# Mutating a minibinder against a DUF6883 protein

The target is a DUF6883 domain-containing protein from Chromatiaceae.

Target sequence: MRLPNANRAAIRPEKITHYLLSDDHPAGRHKARFFRACGFSKAAWKQLEAALLQHAVEHPVYEEQSTPFGVSYAIDGPLPSPDGRAPSIRAIWFLESGQNAPQFVTAYPLKARRN

Starting binder: NEEVEAVANLSPAARARVMRQTKRIAREVKRSLEREGIEMPEDKKEAERAVRKAILKRGLEKESPMSISVLVPTVIIFMMAEDDNQ

Co-folded model of the target and the binder:
Amino acid sequence: MRLPNANRAAIRPEKITHYLLSDDHPAGRHKARFFRACGFSKAAWKQLEAALLQHAVEHPVYEEQSTPFGVSYAIDGPLPSPDGRAPSIRAIWFLESGQNAPQFVTAYPLKARRN
Amino acid sequence: NEEVEAVANLSPAARARVMRQTKRIAREVKRSLEREGIEMPEDKKEAERAVRKAILKRGLEKESPMSISVLVPTVIIFMMAEDDNQ
């Protein structure tokens, strides 16, 4: 299964600049460390935006979770990065009921998963 | 899930009230975890366990028309969605 309407997916810019690439956000600083090590930066934040949007188009949904307000989708796959590597990440998207554009929620590196 | 569909099919006003209540619960769970120094686990089962425990400890399930099994995953996604803007 693929992310529904993946070509319409959207990311709020502050998710990238103030969360994924921010050292100051308590929930996000480990993610910021990871994405910066991959060569992403606040100054060129649109590189991470484009990479995440492409990741959502190119990879199948790993897992979905229904809620009364919409469905969340977990997408696992490699993220081509400015440093030339493609580490595996999980990206979480949410498609609100009645909407046609999945909204980006978060992303993080995949550790050695325990099934 | 019939419960998920039932809440989704409420009137627009009722659905908006449940959404606001759920957002408030998500903020309270976030504060509870922060006070205890607990980072939100990235593993789904661990995250569900942590959020379920925080909800039950504070009696927050009593403030929602959703059962705990629907409330927990909904709260998790709302917590993730609000980490960057409110």

Nothing here has been tested at the bench: every structure and every effect on binding is a model's prediction.

## The binder's two ends

Q: Is D84E good or bad for binding?

A: Neither, by prediction. In the binder's tail loop, Asp84 rests against the target's Tyr19. The longer glutamate keeps that contact and forms a salt bridge with the target's Lys15. An exposed ion pair competes with water, which may be why it adds so little. The starting binder remains the working design.

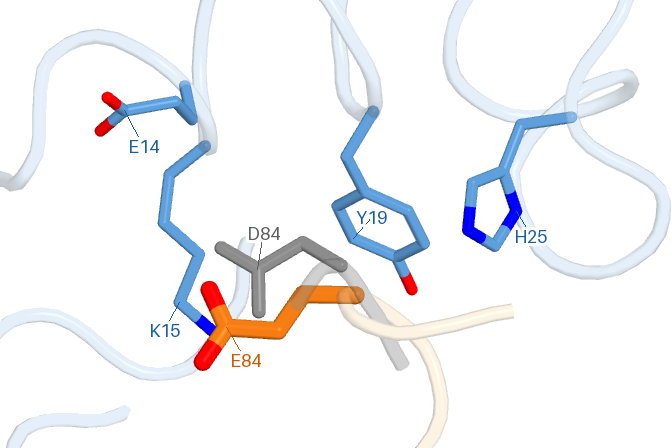
D84E beside the target's Glu14, Lys15, Tyr19 and His25, with the old side chain gray, the new one orange and target residues blue. Each close-up shows one of several predicted models, with close polar atoms joined by dashes; the text counts only contacts that most of the models share.

Q: Would V4I with E42D make the binder better?

A: Probably, yes. In helix 1, Val4 lies against the target's Thr67 and Pro68, and the larger isoleucine also reaches Ser66. In a binder loop, Asp42 leans on the target's Tyr108 as glutamate did, adding a backbone hydrogen bond to it and a salt bridge with the target's Lys31. Either gain could be responsible. This mutant becomes the working design.

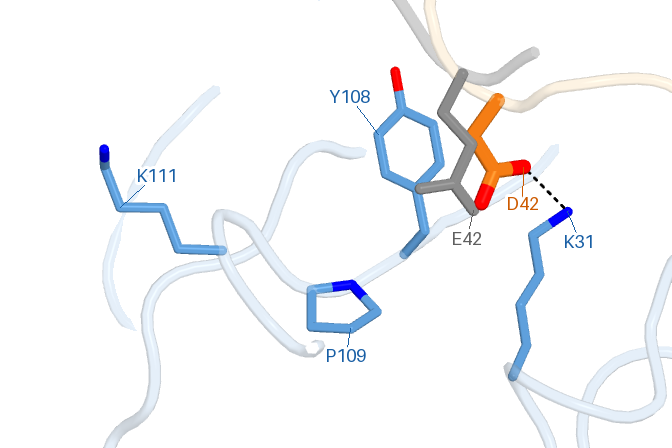
E42D with the target's Lys31, Tyr108, Pro109 and Lys111.

Q: What are V7E, A81I and D84F likely to do to binding?

A: Likely diminish it. Glu7 keeps valine's contact with the target's Pro68, but sets a charge against a nonpolar ring. In helix 4, Ile81 settles onto the target's Phe94 and Val105, where alanine made only glancing contacts. Phe84 finds no stable partner, giving up the salt bridge that Asp84 makes with the target's Arg12 in the working design. The blame cannot be divided, and all three mutations are dropped.

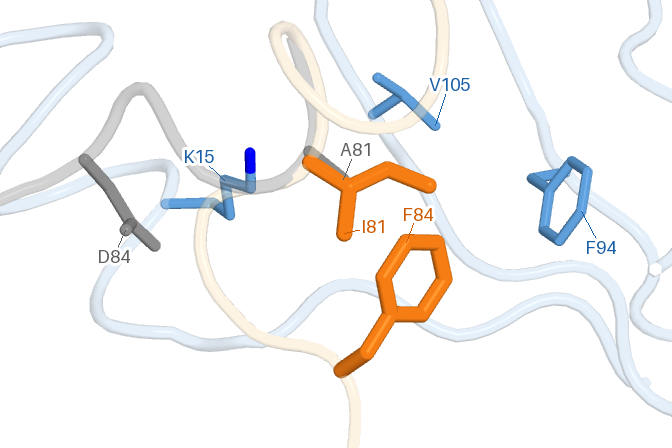
D84F and A81I with the target's Lys15, Phe94 and Val105, the old binder overlaid on the new pose.

## Helix 4 and its surroundings

Q: Should we expect E48W, M80F and Q86M to leave binding intact, or change it?

A: Expect a change for the worse. Glu48 in helix 3 only brushes the target's Gln65, and tryptophan makes no lasting contact. Phe80 touches the target's Val105 and Thr106 but loses the backbone hydrogen bond from Met80 to the target's Lys15. Met86, at the binder's tip, merely grazes the target's Glu14. The binder's Asp83 also comes away from the target's Tyr19, so the rigid ring at position 80 may be disturbing the tail. None is kept.

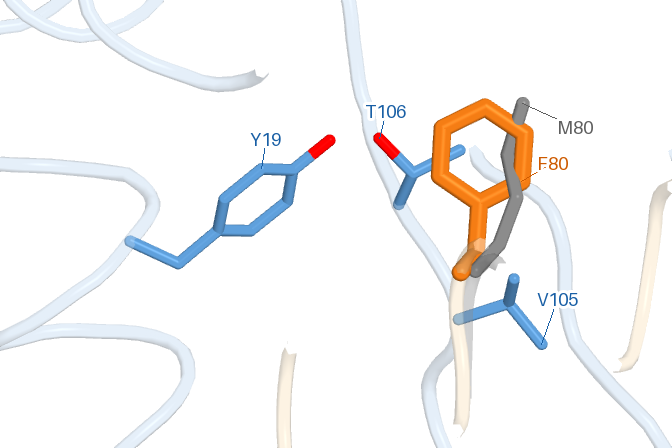
M80F with the target's Tyr19, Val105 and Thr106.

Q: Are I77N and Q86D good or bad for binding?

A: Very bad, the model predicts, and it can no longer place the binder reliably. Ile77 in helix 4 sits on the target's strands at Ser72 and Phe94, whereas Gln86 has no consistent contact. Burying a polar amide against phenylalanine is costly, which makes I77N the likelier culprit, though this pair cannot prove it. The working design stands.

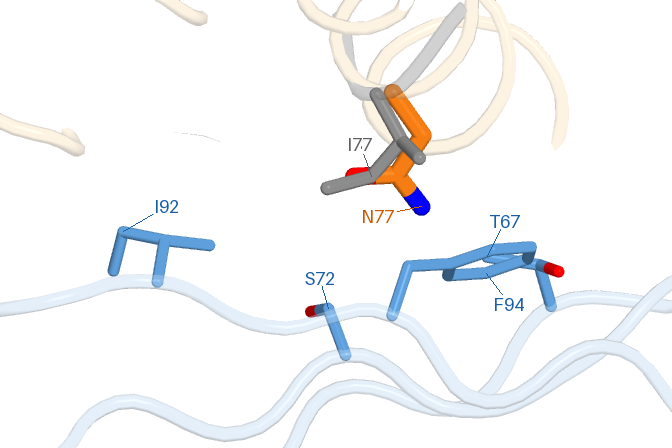
I77N with the target's Thr67, Ser72, Ile92 and Phe94, the mutant overlaid on the earlier design's pose.

Q: Would D83N make the binder better?

A: Probably, yes. Asp83 in the tail touches the target's Tyr19, His25 and Ala27, with a backbone hydrogen bond to His25. Asparagine keeps all but the Ala27 contact and adds a hydrogen bond to Tyr19, while the binder's Ala81 gains a backbone hydrogen bond to the target's Lys15. A neutral amide can both donate and accept hydrogen bonds and is easier to take out of water, which plausibly suits this spot. The working design takes on D83N.

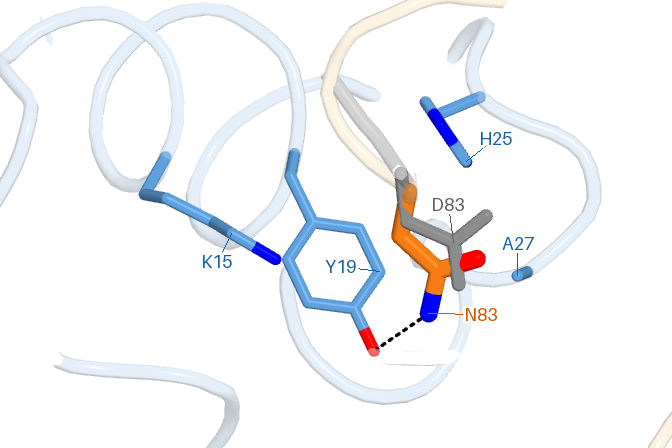
D83N with the target's Lys15, Tyr19, His25 and Ala27.

## The target's Pro68–Phe69 loop and nearby strands

Q: What are R15H and V70I likely to do to binding?

A: Likely weaken it. In helix 2, His15 lies against the target's Phe69 as arginine did, and in helix 4, Ile70 meets the target's Pro68 as valine did. Farther off, the binder's Asn83 loses its hydrogen bond to the target's Tyr19. The local contacts do not explain the decline, and neither mutation stays.

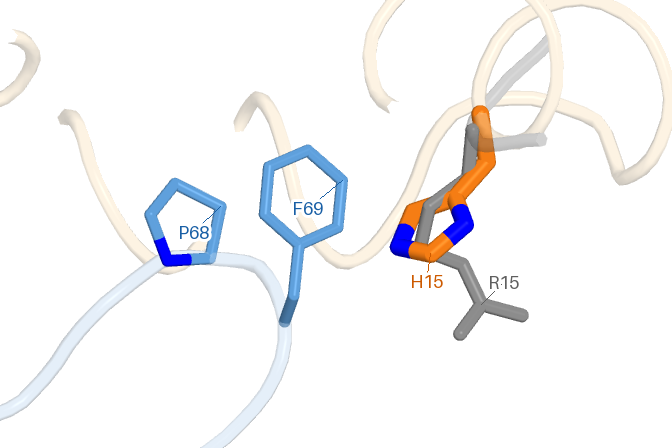
R15H with the target's Pro68 and Phe69.

Q: Should we expect I77L to leave binding intact, or change it?

A: Expect it to change, for the worse. The binder's Ile77 now spans the target's Ser72, Phe94 and Val105, but leucine holds only Phe94. The two side chains are equally large and similarly hydrophobic, so the position of the branch seems to matter. Isoleucine stays.

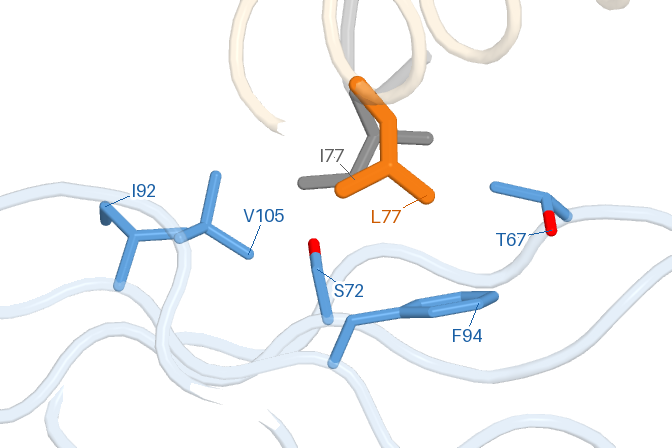
I77L with the target's Thr67, Ser72, Ile92, Phe94 and Val105.

Q: Is I77V good or bad for binding?

A: Bad, according to the model. Valine branches like isoleucine but is a carbon short, and it too keeps only the target's Phe94. Elsewhere, the salt bridge from the binder's Glu39 to the target's Arg29 goes, as does the contact of the binder's Asn83 with the target's His25. The site appears to need isoleucine's length as well as its shape, and the working design retains it.

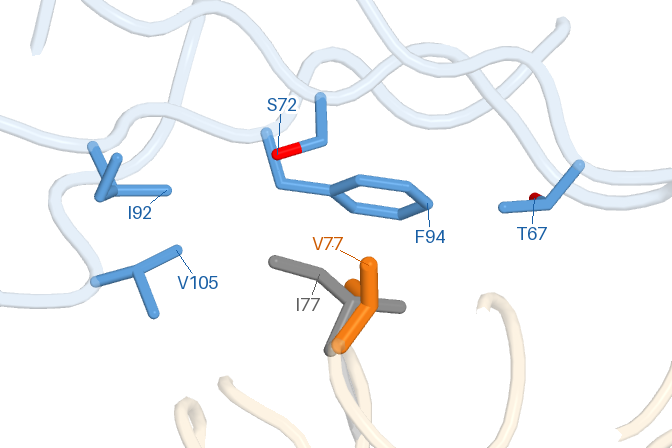
I77V with the target's Thr67, Ser72, Ile92, Phe94 and Val105.

Q: Would K44F with P73R make the binder better?

A: Probably not; it looks worse. Lys44 in helix 3 forms a salt bridge with the target's Glu63 and a hydrogen bond to its Gln65. Phenylalanine can make neither and simply rests on Gln65. In helix 4, Pro73 touches the same glutamine, while arginine hydrogen-bonds to it and to the backbone of the target's Ser66. Yet the binder's Ile77 slips off the target's Val105. The new bonds apparently fail to repay the losses, and both mutations are discarded.

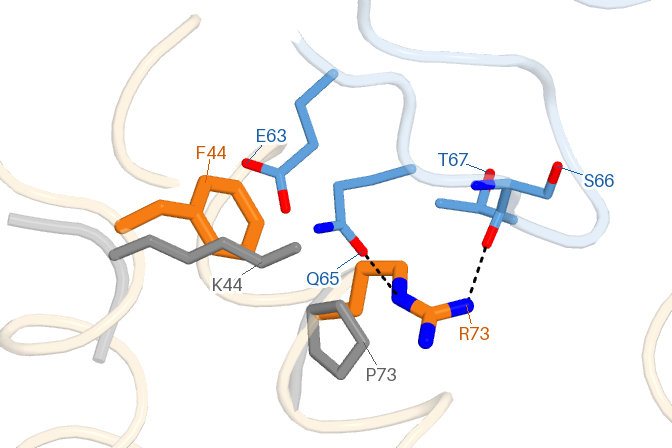
P73R and K44F with the target's Glu63, Gln65, Ser66 and Thr67.

## The binder's loops and flanking helices

Q: What are E39K, F78E and N83P likely to do to binding?

A: Likely diminish it greatly. Lys39 turns a binder loop's salt bridge with the target's Arg29 into a meeting of like charges. Glu78 abandons the aromatic contact between Phe78 and the target's Phe69. Pro83, lacking both an amide side chain and a backbone NH, loses the hydrogen bonds to the target's Tyr19 and His25. Any of these could hurt, and none is carried forward.

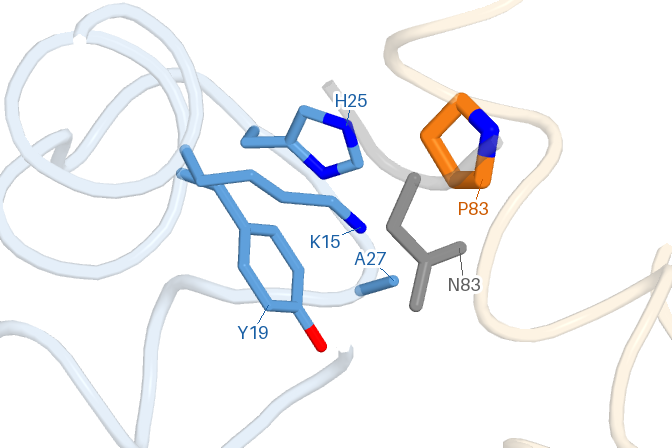
N83P with the target's Lys15, Tyr19, His25 and Ala27.

Q: Should we expect D84A to leave binding intact, or change it?

A: Expect it to stay about intact. Asp84 pairs with the target's Arg12 but also sits near the negative charge of its Glu14. Alanine removes both the attraction and the repulsion, touches the target's Tyr19 and makes a backbone hydrogen bond to its His25. The trade appears even, so the working design is unchanged.

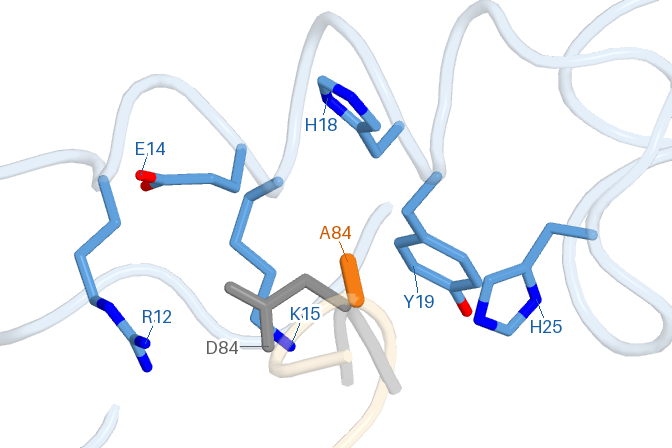
D84A with the target's Arg12, Glu14, Lys15, His18, Tyr19 and His25.

Q: Is I4M good or bad for binding?

A: Bad, in the prediction. Methionine touches the same target residues as Ile4, namely Ser66, Thr67 and Pro68, so the contacts offer no explanation. Perhaps its more flexible chain costs more to hold still. Ile4 remains.

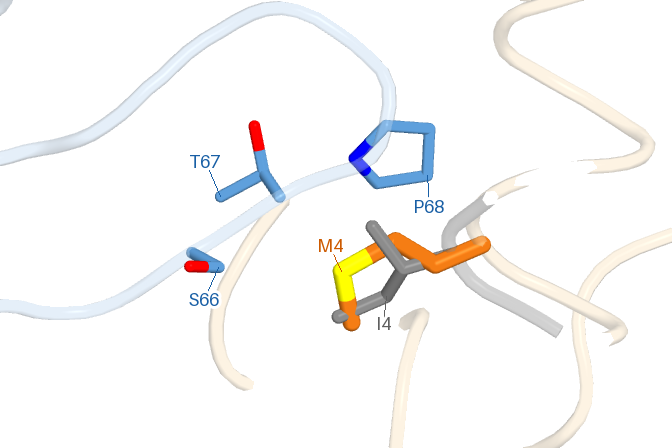
I4M with the target's Ser66, Thr67 and Pro68.

Q: Would M19K, A81M and D84A make the binder better?

A: Probably, yes. In helix 2, Lys19 keeps methionine's contact with the target's Phe69, while its charged tip pairs with the target's Glu96. Met81 reaches the target's Phe94 and Val105 and adds a backbone hydrogen bond to its Arg12, which the binder's Asn85 now bonds to as well. Ala84 makes the contacts it made alone. Since D84A by itself looks neutral, the gain probably involves one or both of the other mutations. All three enter the working design.

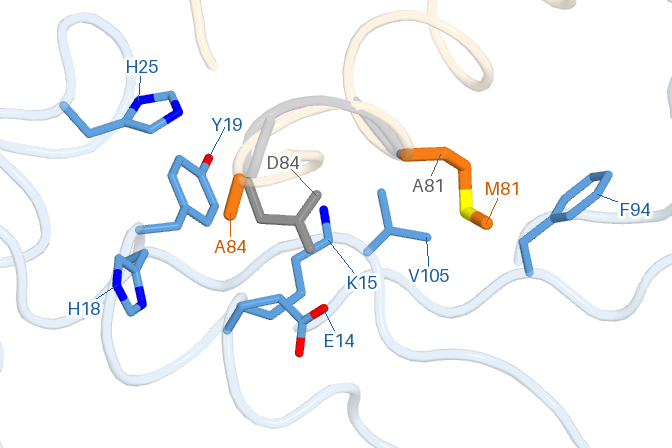
D84A and A81M with the target's Glu14, Lys15, His18, Tyr19, His25, Phe94 and Val105.

## Along the target's Gln65–Phe69 stretch

Q: What are I4E and P73K likely to do to binding?

A: Likely reduce it. Glu4 keeps isoleucine's neighbors and adds a hydrogen bond to the target's Ser66, and Lys73 touches the target's Gln65 as proline did. However, the binder's Ala8 leaves the target's Pro68, and the binder's Thr74 leaves the target's Thr67. The two charged side chains may shift the helices on this stretch, and neither is adopted.

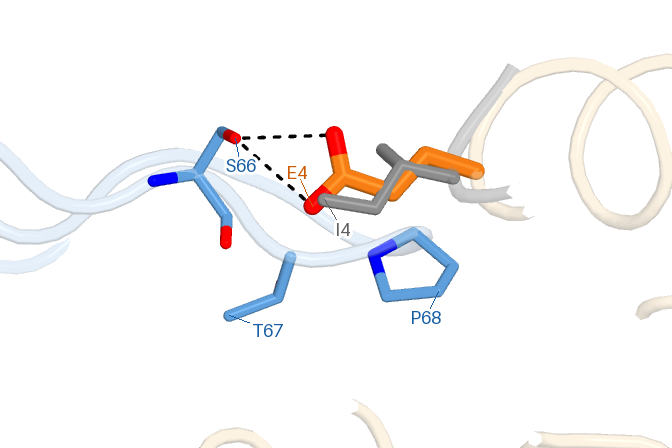
I4E with the target's Ser66, Thr67 and Pro68.

Q: Should we expect R15K and E39A to leave binding intact, or change it?

A: Expect little change. The binder's new Lys15 lies on the target's Phe69 much as arginine did. Ala39 gives up glutamate's salt bridge with the target's Arg29 and hydrogen bond to its His30. Unless the mutations offset each other, those bonds seem to contribute little. The working design keeps Arg15 and Glu39.

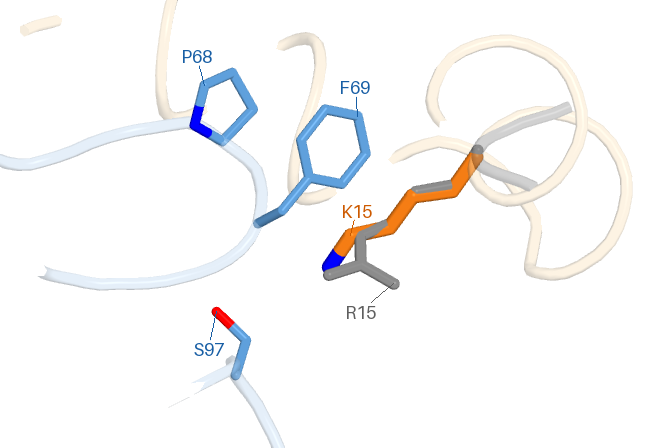
R15K with the target's Pro68, Phe69 and Ser97.

Q: Is E48K good or bad for binding?

A: Neither, as modelled. Lysine hydrogen-bonds to the target's Gln65, which glutamate hardly reaches. Meanwhile, hydrogen bonds vanish between the binder's Met81 and the target's Arg12, and between the binder's Asn83 and the target's Tyr19. Gain and loss may cancel, and Glu48 stays.

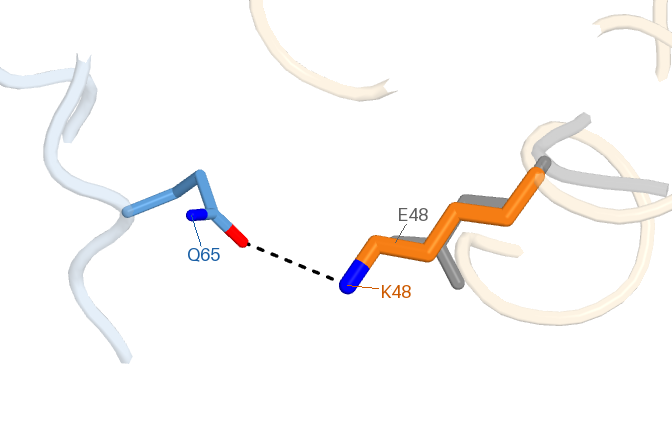
E48K with the target's Gln65.

## What this target wants from a binder

The best design carries V4I, M19K, E42D, A81M, D83N and D84A. It is predicted to bind far better than the starting binder, and the model is confident of its interface.

Final binder: NEEIEAVANLSPAARARVKRQTKRIAREVKRSLEREGIEMPDDKKEAERAVRKAILKRGLEKESPMSISVLVPTVIIFMMMENANQ

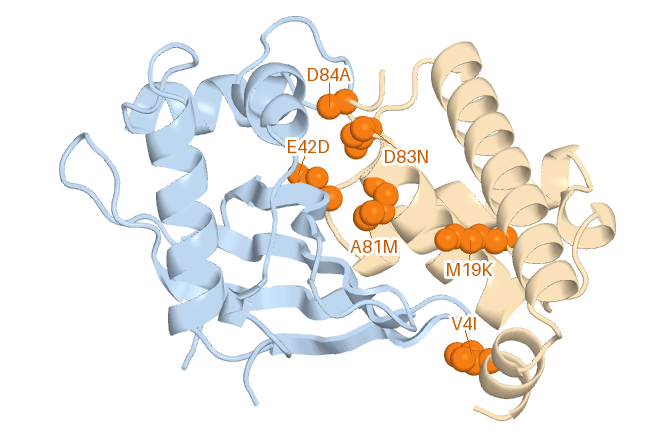
The whole final complex, with the target pale blue, the binder pale orange and side chains that differ from the start as orange spheres.

The predictions favor a well-fitted hydrophobic center. The clearest requirement is isoleucine at binder position 77, spanning the target's Ser72, Phe94 and Val105, with Met80 and Met81 alongside it in the best design. The target's Pro68 is covered by the binder's Ile4, Val7, Ala8, Met66 and Val70, and its Phe69 by the binder's Arg15, Val18, Lys19, Thr74 and Phe78, though of these only position 4 is tested alone.

Around that center, the favored design matches charges: the binder's Lys19, Asp42 and Lys44 meet the target's Glu96, Lys31 and Glu63, respectively. In the tail, the predictions prefer neutral asparagine at position 83, bonded to the target's Tyr19, while position 84 accepts aspartate, glutamate or alanine.

The predictions argue against leucine or valine at binder position 77 and methionine at 4. Less certainly, since these come in combinations, they argue against polar residues at 77 or 78, proline at 83, a positive charge facing the target's Arg29, and aromatic rings in place of polar side chains at the rim. An extra salt bridge or hydrogen bond alone does not guarantee better predicted binding.